# Shaping a minibinder against a fungal glutaredoxin-like protein

How does a small helical protein cover exposed aromatic rings while also accommodating the charges around them? That is the problem posed by this site on a glutaredoxin-like protein from Sordariomycetes. Burying nonpolar surface is favorable, but stripping water from a charged group is costly unless a partner takes its place.

Target sequence: MFVTRRLLQACRITLFSRDTCGLCTQAKGVLSDVWDKRPFQYTEVDLAKPEFKHWKNLYDFDIPVIHISKSDTPEEDINKVGKAIKLMHRFTTEQVEAKMDQVEGV

Starting binder, 86 residues: GEESEEEIRRRISGPHAMIIMLLKNIEEMGYREVIRKTKKIAKKLTIKELKLLKKLLKESGYEEADIVIALVERFIKEKKEEEKKS

Predicted complex (target, then binder):
Amino acid sequence: MFVTRRLLQACRITLFSRDTCGLCTQAKGVLSDVWDKRPFQYTEVDLAKPEFKHWKNLYDFDIPVIHISKSDTPEEDINKVGKAIKLMHRFTTEQVEAKMDQVEGV
Amino acid sequence: GEESEEEIRRRISGPHAMIIMLLKNIEEMGYREVIRKTKKIAKKLTIKELKLLKKLLKESGYEEADIVIALVERFIKEKKEEEKKS
Repeated sequence: MFVTRRLLQACRITLFSRDTCGLCTQAKGVLSDVWDKRPFQYTEVDLAKPEFKHWKNLYDFDIPVIHISKSDTPEEDINKVGKAIKLMHRFTTEQVEAKMDQVEGV
Repeated sequence: GEESEEEIRRRISGPHAMIIMLLKNIEEMGYREVIRKTKKIAKKLTIKELKLLKKLLKESGYEEADIVIALVERFIKEKKEEEKKS
């Protein structure tokens, strides 16, 4: 008998963004809409912060960018970005859910 | 098995981050939308999770968090009443 009231978060979605990004607010809205239906672990990487300069160098002209992974995978590793399941620029709730299905193996 | 406080903290880190993101974007998203989304998040949480979420929101020092803290407090009260009836 598992506790059915526990929040289930099978995926982790990492948002790479900056405050001065016109499309990033739309992406945040999409993510909040998906979360209502399918909760996920959520983390932001603020490209304006010095500790994330390596991500800024990679993604600054492509934001908003999301990576979708299983919630139990290791933290984001820039050296493995080529294998990351991701969406960029403009994406819809349906596209996010499709990537989540891919990650979960559905 | 019995769940540690640390496991609860890890599980609500996503909900907490989502609420903070909504609050930081309230000017563009709108007050009503932020409240609506926060309610949907809070509905999925247990009393223990809501209490810890409230603590984290207070500790953030984010002044605008007061509007969602009041909401979380209301959900805690409502869920306690639901438990008494069951």

The site spans a target helix bearing Lys28, Ser32, Trp35 and Asp36, a strand bearing Tyr42 and Glu44, and loops that supply Arg6, Leu7 and Phe40. The binder faces it mainly with helices 1 and 2. Mutations always refer to the binder, and each variant is made from, and compared with, the best design so far. However believable, the structures and outcomes here are all computed, not measured.

## P15A+A17Q

The variant P15A+A17Q, in helix 1, ranks worse than the starting design. Binder Pro15 rests against target Leu7 and Trp35, whereas the smaller alanine reaches only the tryptophan. Gln17 keeps the contact that Ala17 makes with target Tyr42. Thinner packing may contribute, but the two mutations cannot be judged separately.

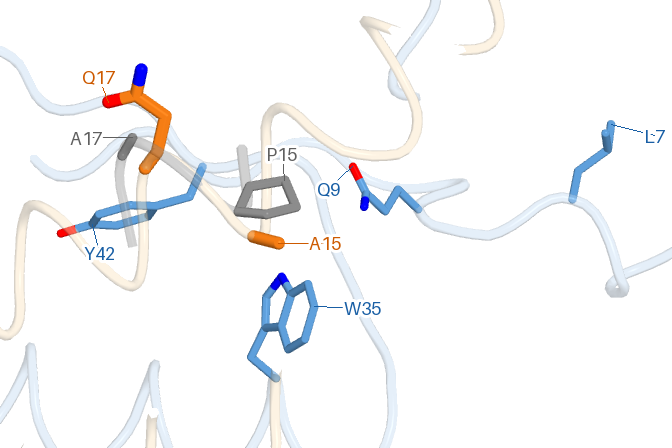
P15A+A17Q near target Leu7, Trp35 and Tyr42, with old side chains gray, new ones orange and target residues blue. The close-ups each come from a single predicted structure, whose polar contacts are dashed; the description keeps to bonds found in a majority of the models.

## P15A+R32D+T38S

Computed binding goes down with P15A+R32D+T38S. Binder Ala15 again gives up target Leu7, while positions 32 and 38 in helix 2 have no lasting target contact before or after. Suspicion falls on the shared alanine in this setting, although its companions could act indirectly through the binder's fold.

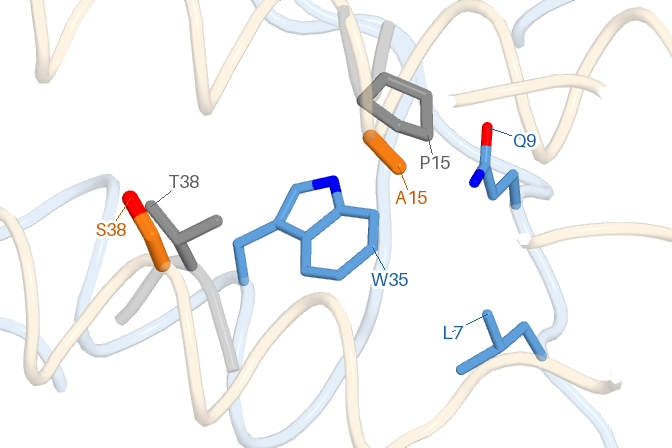
P15A and T38S, with target Leu7, Gln9 and Trp35.

## R11Y+K44R

R11Y+K44R is predicted to impair binding. Tyrosine at binder position 11 removes a positive charge beside target Arg6 and keeps the backbone hydrogen bond to target Gln9. However, binder positions 11, 15 and 44 all lose touch with target Leu7, which may outweigh the relief from repulsion.

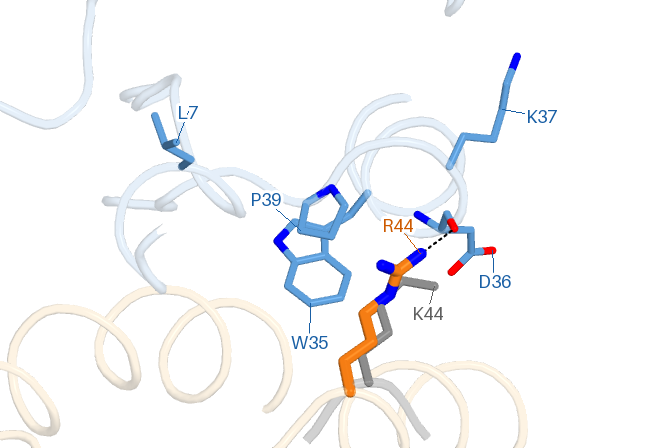
K44R beside target Leu7, Trp35, Asp36 and Pro39.

## A17Y+M21W+N25Y

A17Y+M21W+N25Y puts three aromatic side chains along helix 1 and ranks far worse. Binder Met21 spans target Lys28, Tyr42 and Glu44, but tryptophan keeps only the lysine. Tyr17 adds target Glu44, while Tyr25 finds no steady partner. The binder shifts and its Met18 loses target Tyr42, suggesting that this face cannot accommodate so much bulk.

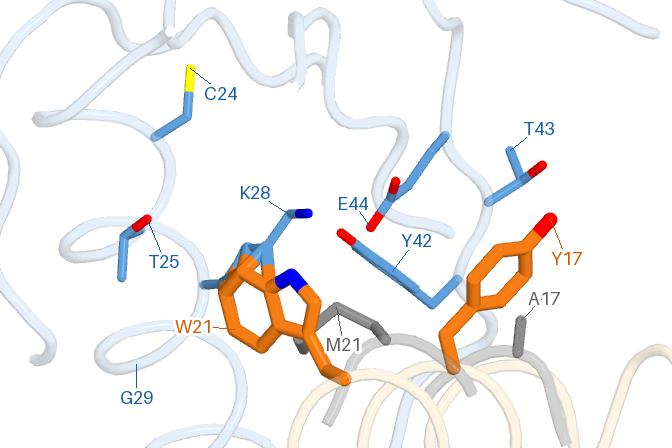
M21W and A17Y, with target Lys28, Tyr42 and Glu44.

## M18R+K40E

M18R+K40E is predicted to bind far worse, and the binder can no longer be placed reliably. In the starting design, Met18 nestles among target Ser32, Trp35, Phe40 and Tyr42, and Lys40 forms a salt bridge with target Asp36. The mutations probably force a charge into an aromatic pocket and set one acid against another.

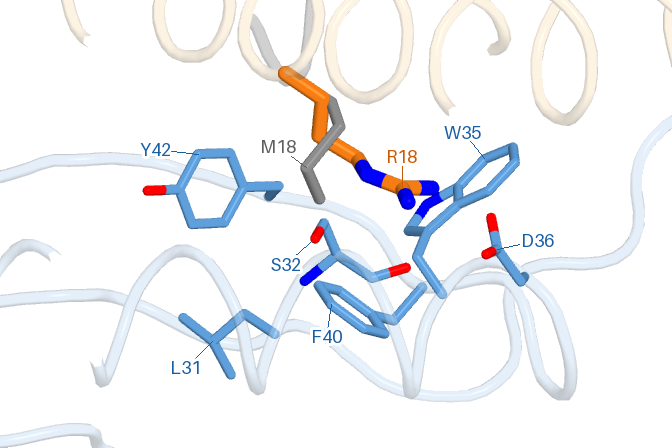
M18R overlaid among target Ser32, Trp35, Phe40 and Tyr42.

## R11Y+K40Y+K44R

R11Y+K40Y+K44R ranks better and becomes the best design so far. Binder Tyr40 trades the salt bridge to target Asp36 for packing against target Leu7 and Trp35, and binder Arg36 takes over that acid. Tyr11 and Arg44 also touch target Leu7, with Tyr11 hydrogen bonding to its backbone.

Because R11Y+K44R alone ranks worse, K40Y makes the difference in this background. Its ring plausibly helps gather a nonpolar cluster around the target leucine.

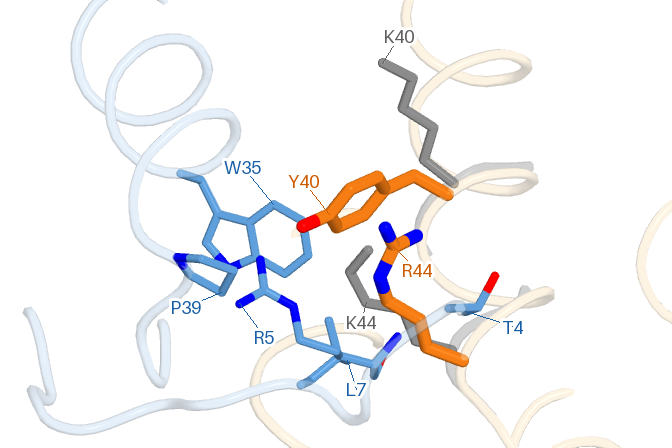
Overlay of K44R and K40Y near target Leu7, Trp35 and Pro39.

## M18Q+M21I+E28T

Computed binding drops steeply with M18Q+M21I+E28T, leaving no dependable model of the complex. Glutamine puts a polar amide where binder Met18 meets the target's aromatic rings. The branched isoleucine and threonine may also reach less well than Met21, which lies against target Lys28 and Tyr42, and Glu28, which touches target Thr25.

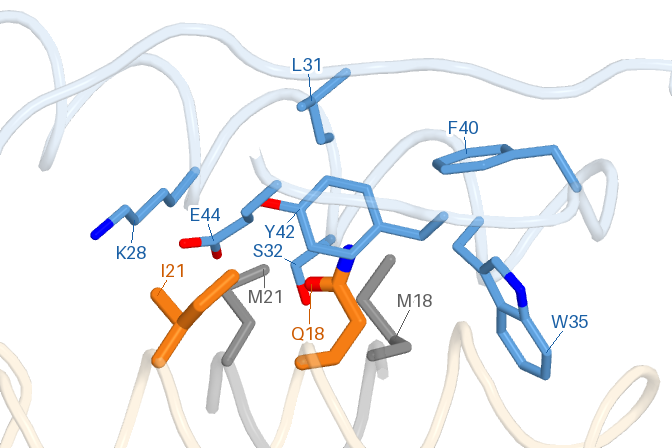
M18Q and M21I, with target Lys28, Trp35, Phe40 and Tyr42.

## R44Y+E49L

R44Y+E49L ranks about the same and is not kept. Binder Tyr44 adds target Arg6 to the existing contact with target Leu7, but Leu49 in helix 3 forfeits the glutamate's salt bridge to that arginine. Binder Tyr11 also loses part of its hold on the loop, so gains and losses may cancel.

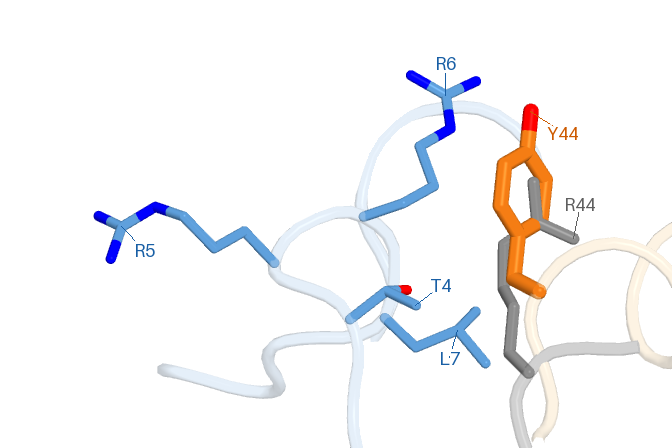
R44Y beside target Arg5, Arg6 and Leu7.

## Y11K+M21G+E28H

Y11K+M21G+E28H is predicted to diminish binding severely, and the binder's position becomes uncertain. Lysine returns a positive charge to the vicinity of target Arg6, and histidine alters the contact with target Thr25. Glycine removes the side chain covering target Lys28 and Tyr42 and may also destabilize helix 1.

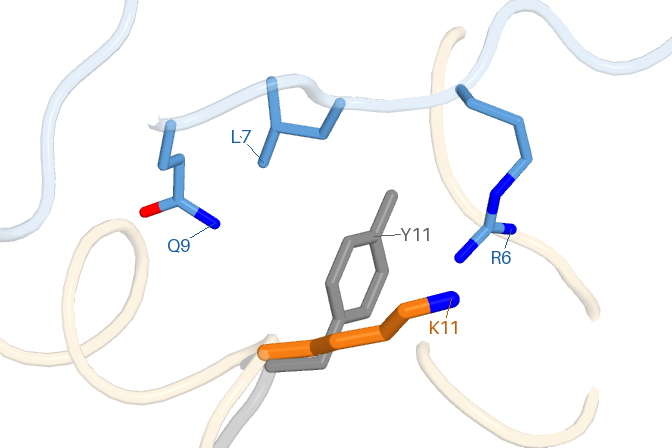
Y11K with target Arg6, Leu7 and Gln9.

## N25E+R44Y

N25E+R44Y is predicted to improve binding, and both mutations are carried forward. Where binder Asn25 only grazes the surface, glutamate hydrogen bonds to target Thr25 and forms a salt bridge with target Lys28. Binder Tyr44 extends its packing from target Leu7 to target Arg5 and Arg6.

The new charge pair is an attractive explanation. Still, the earlier R44Y variant also lacks Glu49, so the comparison does not isolate N25E.

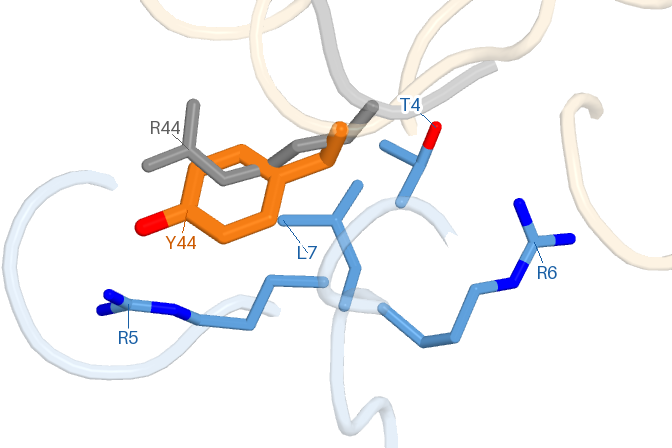
R44Y alongside target Thr4, Arg5, Arg6 and Leu7.

## R10N+R36G+K37T+K43L

R10N+R36G+K37T+K43L ranks far worse and yields no trustworthy arrangement. Of the four positive side chains removed, binder Arg10 and Lys43 hardly meet the target. Arg36 and Lys37, however, both pair with target Asp36, and Lys37 also engages target Ser32 and Trp35. Dismantling this network is the likeliest cause.

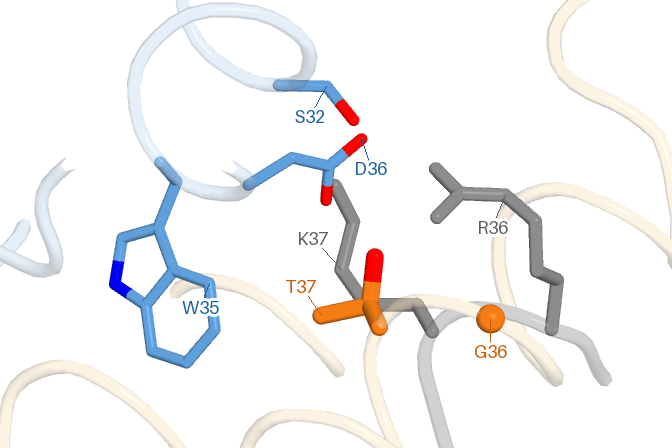
K37T and R36G, with target Ser32, Trp35 and Asp36.

## R10L+G14Y+K37F+E49D

With R10L+G14Y+K37F+E49D, computed binding goes down sharply and no clear pose emerges. Phenylalanine cannot reproduce binder Lys37's hydrogen bonds to target Ser32 or its salt bridge to target Asp36. Tyrosine may also crowd the space between binder Gly14 and target Phe40 through Tyr42, while the shorter Asp49 may strain the pairing with target Arg6.

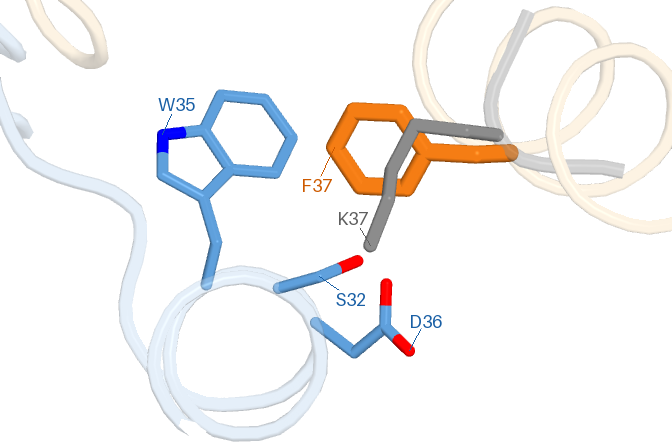
K37F overlaid near target Ser32, Trp35 and Asp36.

## G14S+P15A+E28K+Y44R

G14S+P15A+E28K+Y44R is predicted to boost binding and becomes the best design so far. Unlike glycine, binder Ser14 hydrogen bonds to target Trp35 and the backbone of target Phe40. Binder Ala15 and Lys28 preserve contacts with target Trp35 and Thr25, respectively. Arg44 sheds the tyrosine's packing but keeps a backbone hydrogen bond to target Arg6.

The binder also shifts, bringing its Tyr11 onto target Trp35 and Pro39. Serine's small hydroxyl may suit this narrow space, though no mutation can claim sole credit. P15A perhaps costs little here because the proline has already lost target Leu7.

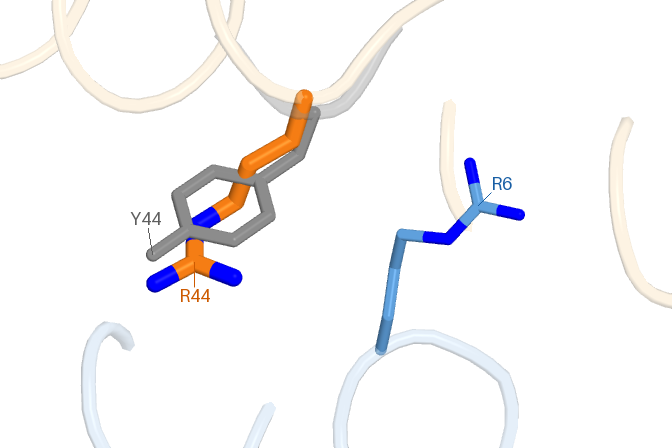
Overlay of Y44R beside target Arg6.

## M18T+K28L+M29S

M18T+K28L+M29S is predicted to bind much worse. Binder Thr18 retains target Trp35 but falls short of target Phe40 and Tyr42. Ser29 loses the methionine's packing against target Thr25 and Lys28, although Leu28 still meets the threonine. Shortening both methionines probably leaves the interface underfilled.

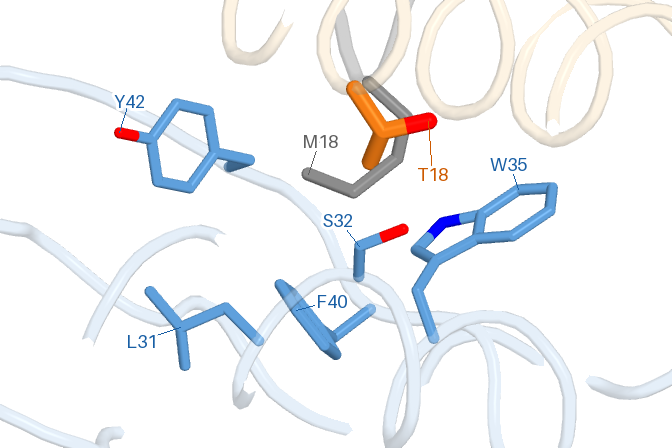
M18T among target Trp35, Phe40 and Tyr42.

## Y11R+K24R+Y40K

Y11R+K24R+Y40K ranks far worse. Binder Arg11 merely brushes target Trp35, where tyrosine covers target Arg6, Trp35 and Pro39. Arg24 loses the salt bridge to target Glu44, Lys40 loses the hydrogen bond to the backbone of target Asp36, and the binder moves. Flexible cations seem to be poor substitutes for the two rings.

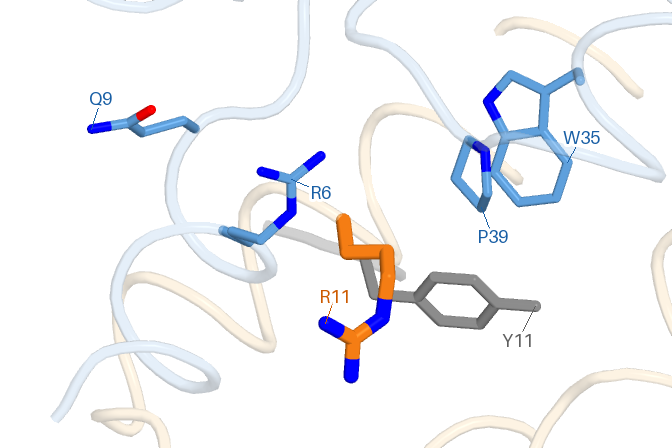
Y11R with target Arg6, Trp35 and Pro39.

## E3K+S14A+M18L+R44N

E3K+S14A+M18L+R44N is predicted to impair binding greatly. Binder Ala14 lacks both of serine's hydrogen bonds, Asn44 lets go of target Arg6, and loop position 3 moves from target Leu7 to Leu8 as the pose changes. Leu18 still touches all three target aromatics, so the lost hydrogen bonds may matter more, although leucine's branched shape could contribute.

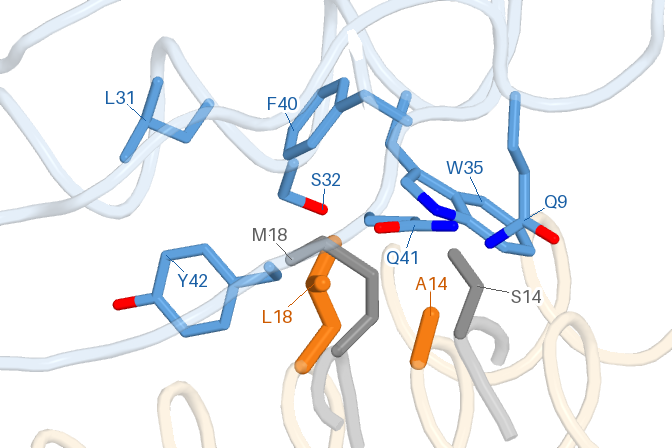
M18L and S14A, with target Trp35, Phe40 and Tyr42.

## M29T+K37Y

Computed binding falls a long way with M29T+K37Y, and the complex cannot be modelled with confidence. A ring again replaces the amine that links binder Lys37 to target Ser32 and Asp36, probably breaking that polar network. Threonine may additionally weaken the packing of binder position 29 against target Thr25 and Lys28.

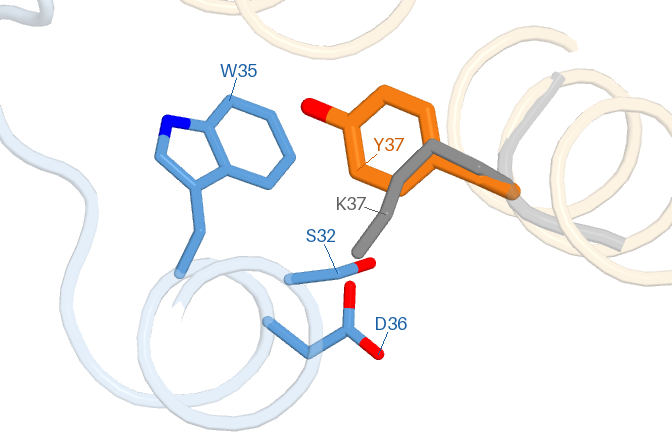
K37Y overlaid beside target Ser32, Trp35 and Asp36.

## E33S+K37R+I41K

E33S+K37R+I41K leaves predicted binding essentially unchanged and is not adopted. Binder Ser33 gives up a hydrogen bond to target Ser32 but removes a like charge near target Asp33, with which Arg37 now pairs. Lys41 keeps isoleucine's contact with target Trp35 and inherits binder Lys37's partners, target Ser32 and Asp36. Apparently the amine can be supplied from the next helical turn.

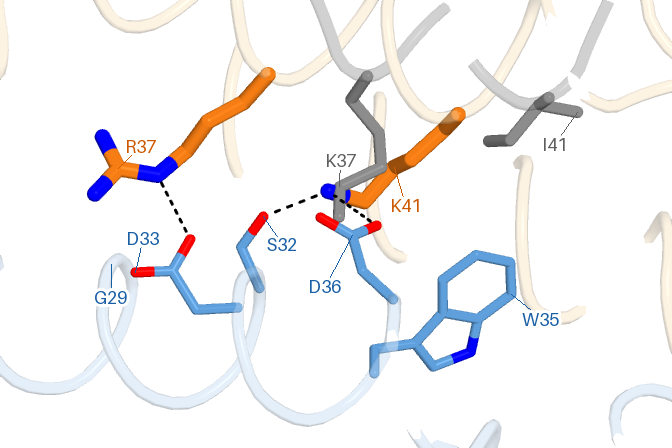
K37R and I41K near target Ser32, Asp33, Trp35 and Asp36.

## E7M+I8M+K24E+E49G

E7M+I8M+K24E+E49G ranks level with the best design so far, which stays in place. Binder Met7 picks up target Leu8, while Met8 has no steady partner. Glu24 exchanges a salt bridge with target Glu44 for one with target Lys28 but remains near the acid, and Gly49 abandons target Arg6. These peripheral trades appear to balance.

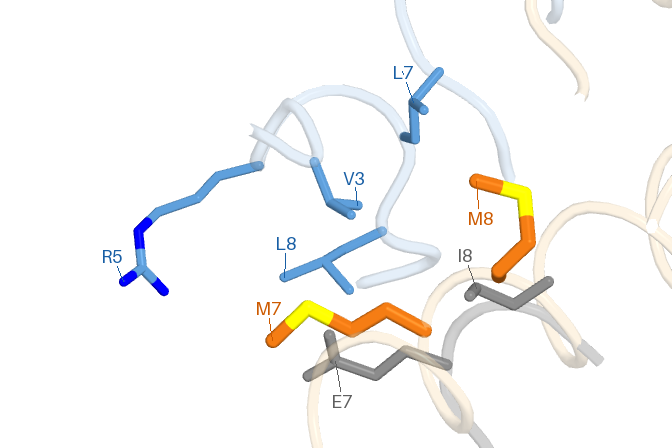
E7M and I8M, with target Val3, Arg5, Leu7 and Leu8.

## What this target asks of a binder

The best design overall comes from the G14S+P15A+E28K+Y44R variant and differs from the start by R11Y+G14S+P15A+N25E+E28K+K40Y+K44R. It ranks far better than the start, and its interface is predicted with confidence.

Final sequence: GEESEEEIRRYISSAHAMIIMLLKEIEKMGYREVIRKTKYIAKRLTIKELKLLKKLLKESGYEEADIVIALVERFIKEKKEEEKKS

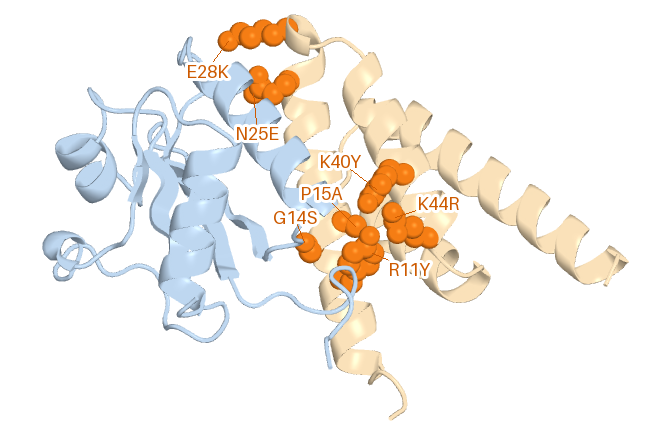
The final complex, with the target pale blue, the binder pale orange and side chains that differ from the start as orange spheres.

The predictions favor a center of long, flexible, nonpolar side chains. Binder Met18 meets target Trp35, Phe40 and Tyr42, while Met21 and Met29 extend the packing toward target Lys28. Nearby, they favor a small hydrogen-bonding residue at binder position 14 and tyrosines at 11 and 40 together.

Around that center, the better-ranked designs match the target's charges, with binder Glu25 facing target Lys28 and binder Arg36 and Lys37 facing target Asp36. The salt bridges from binder positions 24 and 49 appear more negotiable.

The predictions argue against polar or short side chains at binder position 18, several bulky rings across 17, 21 and 25, and removing the positive charge at 37 without a substitute. Because every variant combines mutations, these preferences are inferences and may depend on the neighboring residues.